The target is the SseB protein N-terminal domain-containing protein from Actinomycetes, and the binder is a 90-residue minibinder built mainly from three helices. Everything reported here, structures and rankings alike, is computed, and nothing has been measured. Whether any of these designs really binds is unknown.

Target sequence: MTAAPDVQPAMDAYQAAQGDETYDNVLRLLVKADLLVVIDPDGDGNAPTHIRNGRGERVALAFTDSTRLVAFYEGRAVDVQQRPAADVLALVAKEYDVLIIDAQHPSSFATTPEWIRGVLDEAQ

Starting binder sequence: NIVYNFGDEGDKKPLMIFKANALKDIVNLEIAIERLKAKPDPDEEAIKELTALLKQKQEQLDAYEKAKAEGTTFEVVRLPDVAKIIASVQ

Here is the predicted structure of the unmutated complex.
């Protein structure tokens, strides 16, 4: 299952030639796509939507396809939903310090509330 | 070395990209280190290498946050591509 098929080549292009233009292109395609997220089940969750790094920053995780999601969880059973990326970005801007897409993948991509708010303001 | 300046003109994109990439590297390094330590026969040299890189990335992000709060500059030493280093030890 591929939630963000157009975003993956853009993330690859950004990794290959990092810069403002390739970064912006990832976000531009992302706002039109879906992402896979793991749901935090009450009580017994393996809910990585609420990870803190060693500095205490709140980390949101999302994935562009099920293959990368399954690879990250190393075969653990998790509850997955496909959600509009715009909804995930809005949540991150309010409640997290960073969103990482396809964590542990060589083309993983990250964005922050400051960047998300800037993109949303420019779209106005 | 690269010098970043929060007291400069209005283009904030390089600063925001730096922060996003640093946070990505820190999270990916932390996860990779945890997975290496969880293996039955941990590769201690790989753990040492990733741990040193993690410390450097944390220090750079600390310098970023301090410079941001003060409206000043900070300088970072160019570091290896973290994604390639993680892939090389897996």
């Amino acid at each position: 299952m591929t939630a963000a098929p157009d975003v993956q080549p853009a993330m690859d292009a950004y990794q290959a030639a990092q810069g403002d233009e390739t970064y912006d292109n990832v976000l531009r395609l992302l706002v039109k796509a879906d992402l896979l997220v793991v749901i935090d089940p009450d009580g017994d969750g393996n809910a990585p939507t609420h990870i803190r790094n060693g500095r205490g920053e709140r980390v949101a995780l999302a994935f562009t396809d099920s293959t990368r999601l399954v690879a990250f969880y190393e075969g653990r059973a998790v509850d997955v939903q496909q959600r509009p990326a715009a909804d995930v970005l809005a949540l991150v801007a309010k409640e997290y310090d960073v969103l990482i897409i396809d964590a542990q993948h060589p083309s993983s991509f990250a964005t922050t509330p400051e960047w998300i708010r800037g993109v949303l303001d420019e779209a106005q | 070395n690269i010098v970043y300046n929060f007291g400069d003109e209005g283009d904030k994109k390089p600063l925001m990209i730096f922060k996003a990439n640093a946070l990505k590297d820190i999270v990916n390094l932390e996860i990779a280190i945890e997975r290496l330590k969880a293996k039955p026969d941990p590769d201690e040299e790989a753990i040492k290498e990733l741990t040193a890189l993690l410390k450097q990335k944390q220090e750079q992000l600390d310098a970023y946050e301090k410079a941001k709060a003060e409206g000043t500059t900070f300088e970072v030493v160019r570091l290896p591509d973290v994604a390639k280093i993680i892939a090389s030890v897996q």

How does the starting design sit? In the model, helix 1 does most of the work, lying along the target. Near its beginning, the binder's Lys13 forms a salt bridge with the target's Asp24, while Met16 and Ile17 rest against the target's Trp115. Further along, Leu23 meets Glu57 and Val98, and Asn28 hydrogen-bonds with Gln104 and Ser108. Near the far end, Ile31 and Arg35 reach Phe72. Helix 2 adds contacts to the target's Arg55, chiefly through Asp62, and helix 3 touches Pro106 through Ala83.

Each mutant below is compared with the running best, which begins as this starting design. Its substitutions are carried forward only if it ranks better.

What happens when two helix 1 residues change together, asparagine 21 to aspartate and lysine 24 to glycine?

Prediction: a gain, so both substitutions enter the running best. Asp21 keeps the hydrogen bond to the target's Tyr14 and also lies against its ring. Lys24 had bonded to the backbone of Ser108 and covered Phe109 and Ala110; Gly24 only grazes Ile100 and Ala110. The contacts don't show why giving those up is affordable, and the two changes are not separated.

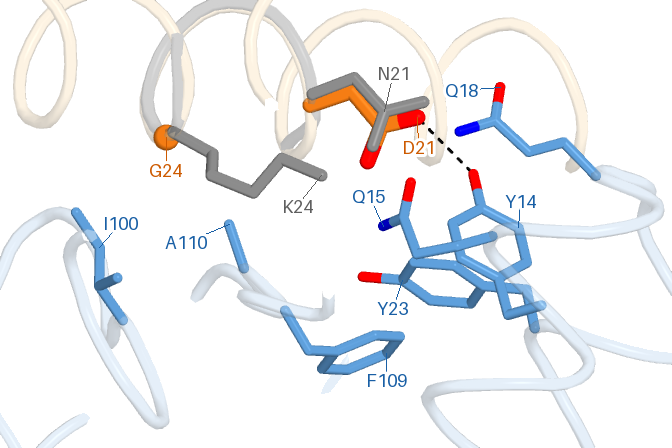
Asparagine 21 to aspartate and lysine 24 to glycine, old side chains gray and new ones orange, near the target's Tyr14, Ile100 and Ala110 in blue. Dashes in these pictures mark polar contacts in a single prediction; the discussion ignores those that don't recur across predictions.

What if helix 1 takes four substitutions: lysine 13 to phenylalanine, isoleucine 17 to phenylalanine, isoleucine 26 to asparagine and isoleucine 31 to histidine?

Prediction: a large loss, and the running best stands. Phe13 has no charge to pair with the target's Asp24, and it leaves Trp115. Phe17 keeps its predecessor's neighbors and adds Gly19, while His31 still covers Phe72 and Gln104. Asn26 touches little, as Ile26 did. Elsewhere, Asn28 loses a hydrogen bond to Gln104. The combined loss of contacts may matter, but no single change can be blamed.

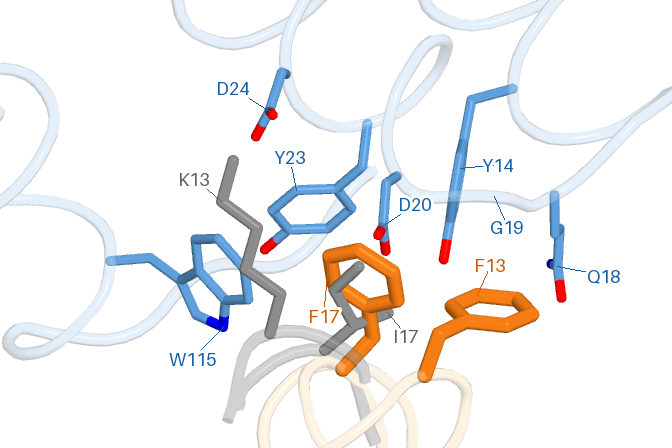
Lysine 13 to phenylalanine and isoleucine 17 to phenylalanine, near the target's Asp20, Tyr23, Asp24 and Trp115.

Does extra bulk help at two alanines, with alanine 32 to leucine in helix 1 and alanine 87 to valine in helix 3?

Prediction: no real change, so neither is carried forward. Leu32 makes only the faint contact with the target's Gln104 that Ala32 made, and Val87 stays against Pro106 as Ala87 did. The larger nonpolar side chains probably find little new surface to cover.

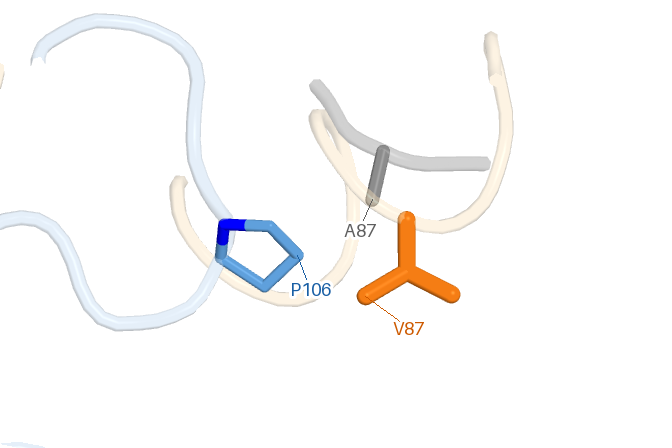
Alanine 87 to valine, beside the target's Pro106.

How does a charged residue fare at position 17? This mutant combines isoleucine 17 to arginine and aspartate 21 to asparagine in helix 1 with glutamate 59 to aspartate and glutamate 70 to glycine in helix 2.

Prediction: it ranks level with the running best, which stays as it is. Arg17 forms a salt bridge with the target's Asp20 and touches Tyr14, Gly19, Tyr23 and Trp115. Asn21 still hydrogen-bonds to Tyr14 and adds Gln18. Positions 59 and 70 have no lasting target contact before or after. The new charge pairing looks favorable, but any benefit may be hidden by the other changes.

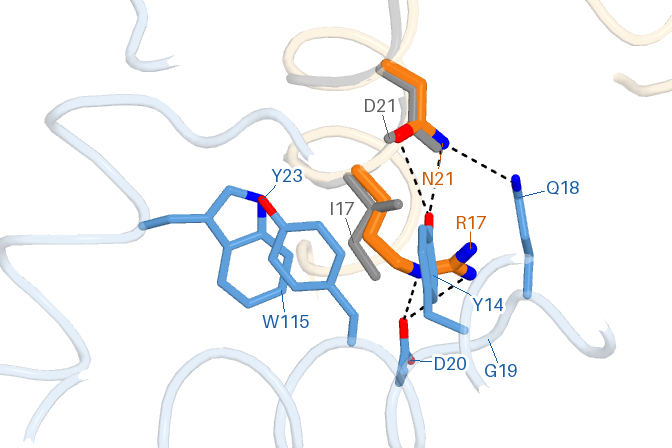
Isoleucine 17 to arginine and aspartate 21 to asparagine, near the target's Tyr14, Gln18, Asp20 and Trp115.

Can helix 1 accept larger, polar side chains in its middle, with alanine 20 to asparagine and glycine 24 to tyrosine?

Prediction: the mutant ranks far worse, and both are dropped. Ala20 had rested on the target's Thr111; Asn20 instead hydrogen-bonds to Tyr23 and Thr112. Tyr24 bonds to Ser108 and covers Ala110, where Gly24 hardly made contact. Some contacts to Glu74 and Pro106 vanish elsewhere, yet the listed contacts don't explain so large a drop.

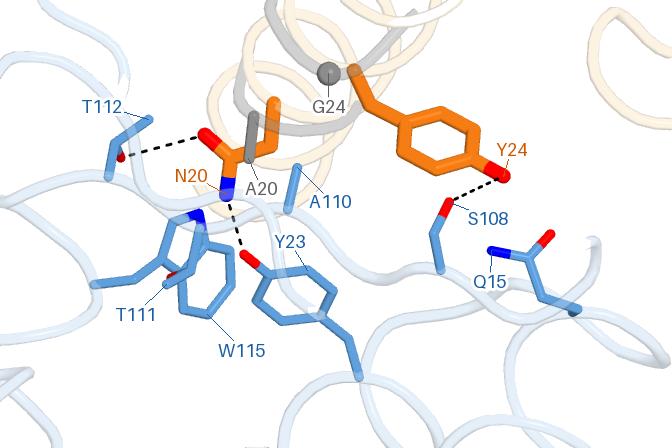
Alanine 20 to asparagine and glycine 24 to tyrosine, near the target's Tyr23, Ser108, Ala110 and Thr112.

What follows from four substitutions in helix 1: methionine 16 to leucine, aspartate 21 to isoleucine, leucine 23 to lysine and glycine 24 to leucine?

Prediction: a large loss, and nothing is kept. Leu16 still covers the target's Glu114 and Trp115 but lacks the backbone hydrogen bond Met16 made to Trp115. Ile21 loses the hydrogen bond to Tyr14. Lys23 gains a salt bridge with Glu57, and Leu24 gains several neighbors, including Ile100 and Phe109. One plausible cost is a charged side chain at position 23, beside nonpolar Val98, but the four effects are tangled.

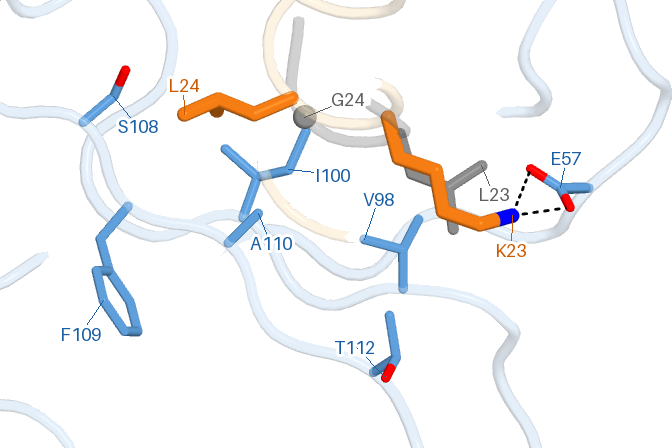
Leucine 23 to lysine and glycine 24 to leucine, near the target's Glu57, Val98, Ile100 and Phe109.

And with just two helix 1 changes, alanine 20 to arginine and leucine 23 to lysine?

Prediction: again far worse, so the running best is unchanged. Arg20 swaps the contact with the target's Thr111 for a hydrogen bond to Tyr23 and contact with Trp115. Meanwhile, Ile17 loses its hold on Tyr23, perhaps because the much larger arginine takes up that space. Lys23 once more pairs with Glu57 and lies against Val98. Which substitution costs more is not resolved.

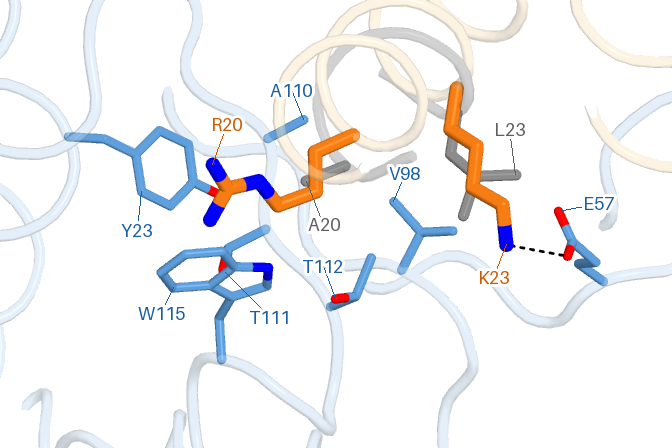
Alanine 20 to arginine and leucine 23 to lysine, near the target's Tyr23, Glu57, Val98 and Trp115.

What if positive charge is kept at position 13 while three other sites change? Here lysine 13 goes to arginine, leucine 23 to isoleucine and glycine 24 to asparagine in helix 1, and alanine 83 to arginine in helix 3.

Prediction: a loss, so the running best holds. Arg13 forms salt bridges with both Asp20 and Asp24 of the target, where Lys13 had only the one to Asp24. Ile23 keeps Val98 but loses Glu57. Asn24 hydrogen-bonds to Ser108, and Arg83 to Gln15 and the backbone of Pro106. The mutant gains polar contacts and still ranks worse, which the contacts leave unexplained.

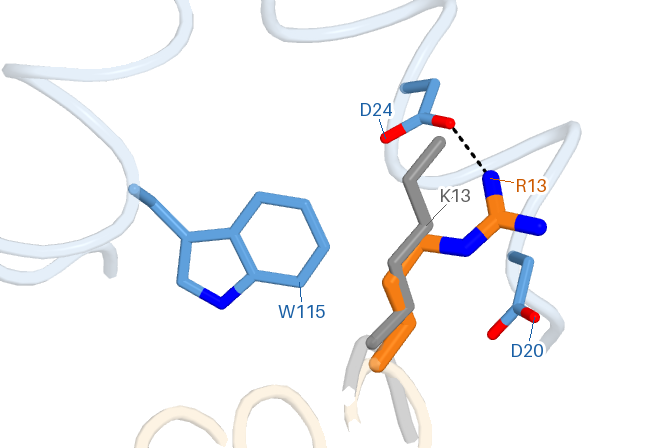
Lysine 13 to arginine, near the target's Asp20, Asp24 and Trp115.

Do aromatic rings suit positions 17 and 83, with isoleucine 17 to phenylalanine in helix 1 and alanine 83 to phenylalanine in helix 3?

Prediction: this mutant ranks worse, and neither ring is kept. Phe17 trades the target's Trp115 for Tyr14, Gln18 and Gly19. Phe83 stays on Pro106 and spreads to Gln104 and His105. Other contacts disappear, among them Leu61 with Arg55 and the Gln90 hydrogen bond to Gln104. Those losses may outweigh the added aromatic surface, though the pair is not separated.

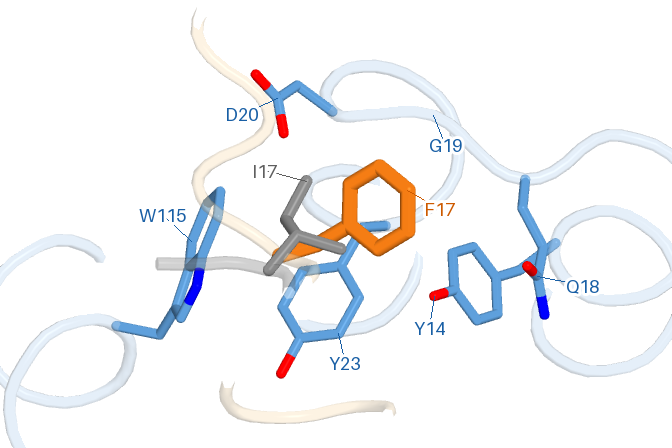
Isoleucine 17 to phenylalanine, near the target's Tyr14, Gly19, Asp20 and Trp115.

What does reversing a charge do? Lysine 13 goes to glutamate in helix 1, and glutamine 90 to glutamate in the closing loop.

Prediction: about even, so both originals remain. Glu13 gives up the salt bridge and sits near the target's Asp20 and Asp24, both of the same negative charge, while still touching Trp115. Glu90 loses the hydrogen bond to Gln104. Like charges should repel, so a penalty would be natural; the contacts don't explain its absence.

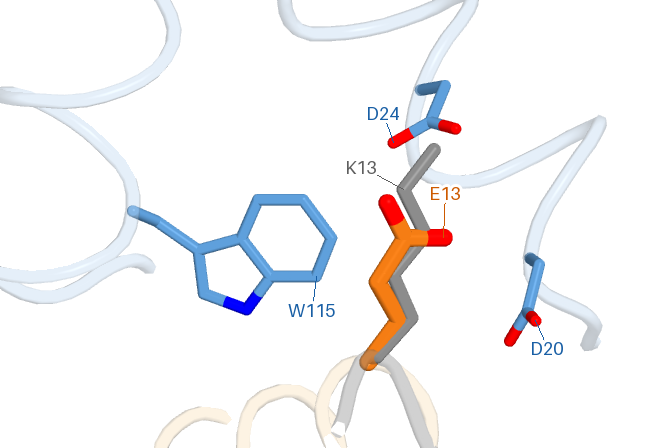
Lysine 13 to glutamate, near the target's Asp20, Asp24 and Trp115.

What about proline 14 to histidine in helix 1 with leucine 61 to methionine in helix 2?

Prediction: no clear difference, and the running best is retained. His14 hydrogen-bonds to the target's Asp20, which Pro14 merely brushed. Met61, however, has only slight contact with Arg55, where Leu61 sat firmly. A polar gain and a packing loss may offset each other, though neither is tested alone.

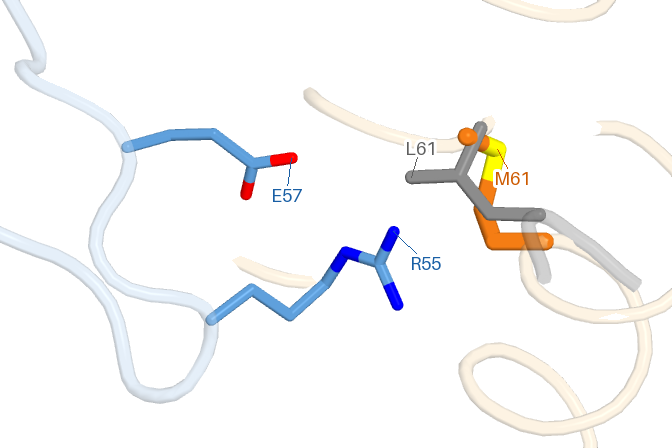
Leucine 61 to methionine, near the target's Arg55 and Glu57.

How does isoleucine 17 to arginine in helix 1 perform beside glutamine 58 to valine in helix 2?

Prediction: the mutant ranks better, and both substitutions join the running best. Arg17 keeps the target's Asp20, Tyr23 and Trp115, adds Tyr14 and Gly19, and forms a salt bridge with Asp20. Val58 settles against Arg55, which Gln58 hardly met. Opposite charges at Arg17 and Asp20 probably help, but the same arginine brought no gain in its earlier combination, so credit stays shared.

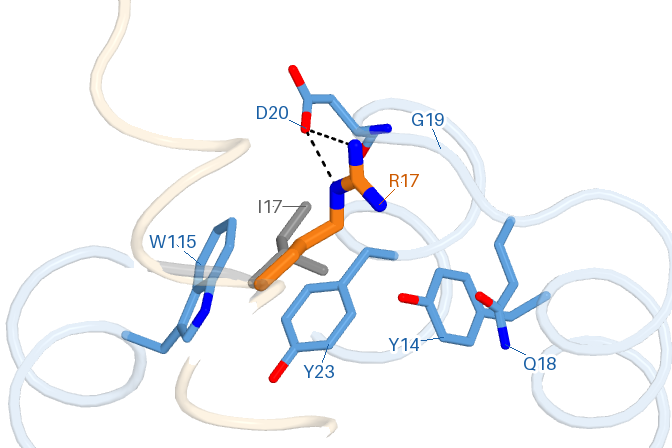
Isoleucine 17 to arginine, near the target's Tyr14, Asp20, Tyr23 and Trp115.

Do substitutions away from the interface matter, such as valine 3 to threonine in strand 1 and lysine 48 to alanine in helix 2?

Prediction: the ranking hardly moves, and neither is adopted. Neither position has a lasting contact with the target before or after. That distance is the likely reason.

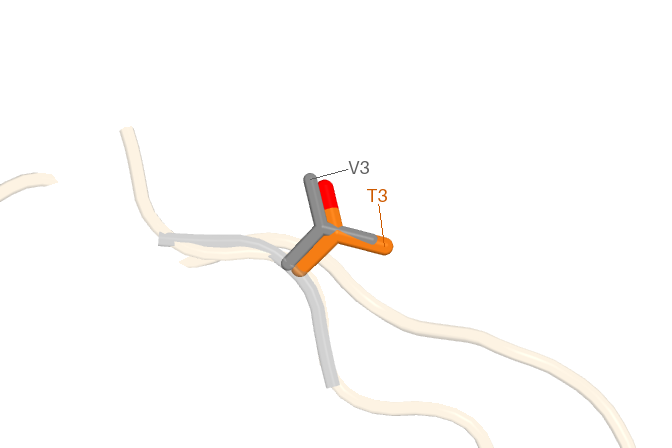
Valine 3 to threonine, with no target residue close enough to be drawn.

Is the same true of lysine 12 to glutamate in helix 1 with threonine 51 to serine in helix 2?

Prediction: roughly level, so the running best stays. Both sites lack steady target contact in either form. Elsewhere Lys68 gains a salt bridge with the target's Glu114, while Arg35 loses its packing against Phe72. These small shifts may balance out.

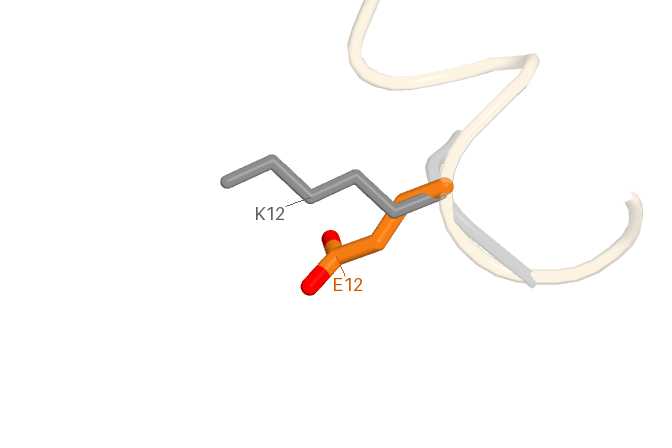
Lysine 12 to glutamate, with no target residue close enough to be drawn.

What if four scattered sites change: glutamate 9 to proline and valine 27 to glycine in helix 1, alanine 52 to lysine and glutamate 65 to aspartate in helix 2?

Prediction: a gain, and all four are carried forward. Positions 9 and 52 meet no target residue in either form. Gly27 gives up the target's Val59 and only skims Ile100, yet Ile26 now rests on Asn53 and Ile31 on Ile51. Asp65 forms a salt bridge with Arg55, which Glu65 scarcely touched. That pairing of opposite charges may contribute, but the four are never tested apart.

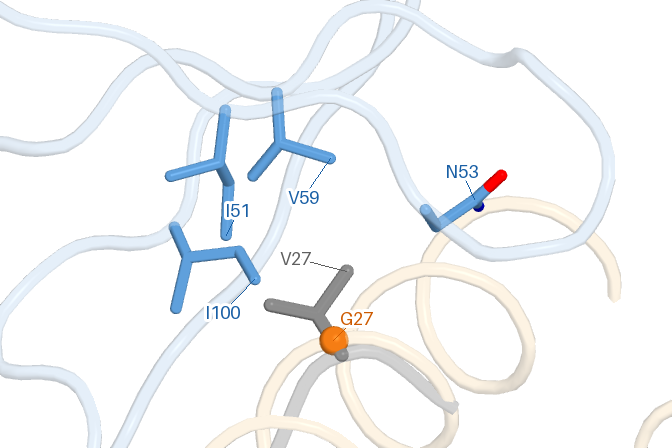
Valine 27 to glycine, near the target's Ile51, Asn53, Val59 and Ile100.

Can polar and nonpolar residues trade places? Methionine 16 goes to asparagine, leucine 23 to glutamate and glutamate 30 to leucine in helix 1, with leucine 61 to glutamate in helix 2.

Prediction: a loss, and the running best is kept. Asn16 holds the backbone hydrogen bond to the target's Trp115 but leaves Glu114. Glu23 still touches Val98, now with its negative charge near Glu57. Leu30 loses the hydrogen bond to the backbone of Gly54, while Glu61 gains a salt bridge with Arg55. A charge against nonpolar Val98 is again a plausible cost, though not an isolated one.

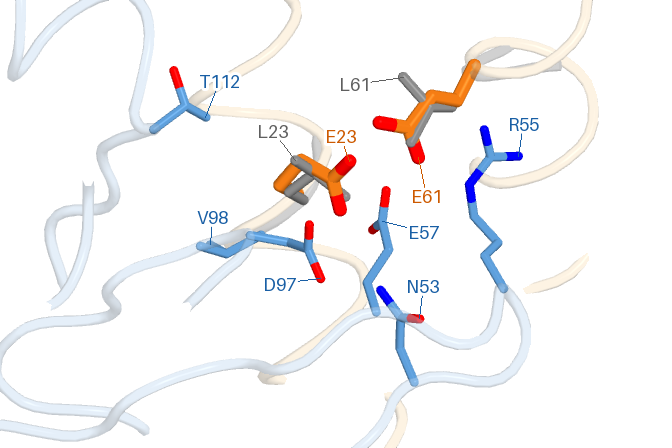
Leucine 23 to glutamate and leucine 61 to glutamate, near the target's Arg55, Glu57 and Val98.

Does position 24 benefit from a long, charged side chain, with proline 14 to isoleucine and glycine 24 to arginine, both in helix 1?

Prediction: essentially a tie, so neither is taken up. Ile14 brushes the target's Asp20 just as Pro14 did. Arg24 covers Ser108, Phe109 and Ala110, far more than Gly24 reaches. The added contact brings no predicted benefit in this pair, and the contacts don't say why.

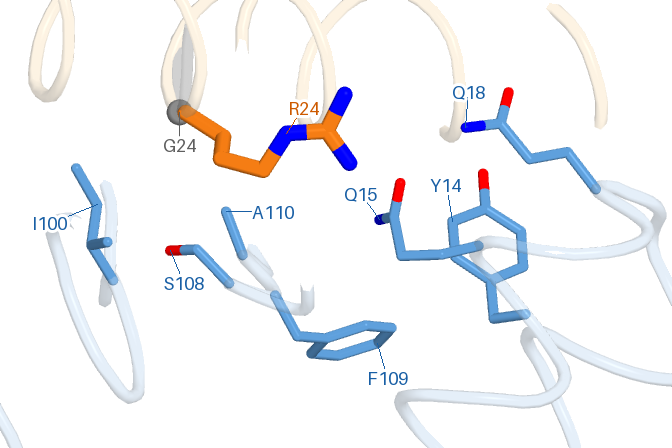
Glycine 24 to arginine, near the target's Ser108, Phe109 and Ala110.

Which design finishes on top? It is the mutant that brought in Pro9, Gly27, Lys52 and Asp65, on top of Arg17, Asp21, Gly24 and Val58 from before. It ranks far better than the starting design, and its modelled interface is a confident one.

Final binder sequence: NIVYNFGDPGDKKPLMRFKADALGDIGNLEIAIERLKAKPDPDEEAIKELTKLLKQKVEQLDAYDKAKAEGTTFEVVRLPDVAKIIASVQ

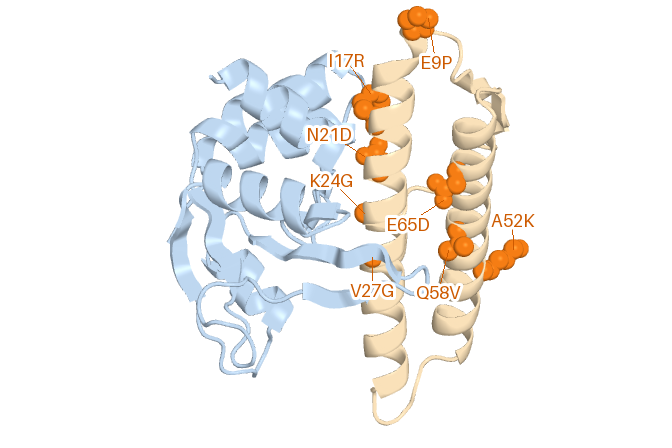
The whole final complex, target pale blue and binder pale orange, with the side chains that differ from the start as orange spheres.

So what does this target want from a binder? The predictions favor a helix 1 that matches the target's surface stretch by stretch. Around the acidic Asp20, with Tyr14 and Trp115 nearby, arginine at 17 appears in one gain and one tie, while phenylalanine there appears only in losses. Aspartate at 21 suits Tyr14; asparagine is tolerated, and isoleucine occurs only in a large loss. Position 13 gives no simple charge rule, since glutamate ties while arginine and phenylalanine sit in losing groups.

Leucine 23, against Val98, is best left alone: lysine, isoleucine and glutamate all appear in mutants that rank worse. Methionine 16, on Trp115, shows the same pattern with leucine and asparagine. Small residues seem to suit 20, 24 and 83. Asparagine or arginine at 20 comes with large losses, and arginine or phenylalanine at 83 with plain ones. At 24, glycine is favored, arginine ties, and tyrosine, leucine and asparagine all fall in losing mutants.

Further along, nonpolar residues at 26 and 31, the hydrogen bonds of Asn28 and the Glu30 bond to Gly54 are worth keeping, although the evidence is thin. In helix 2, the target's Arg55 welcomes nonpolar contact from 58 and 61 and negative charge from 62 and 65. What to avoid, then, is bulk at the small positions, charge at 23, and the assumption that more contacts mean a better ranking. Because every mutant here combines substitutions, these are leanings to test one at a time, not rules.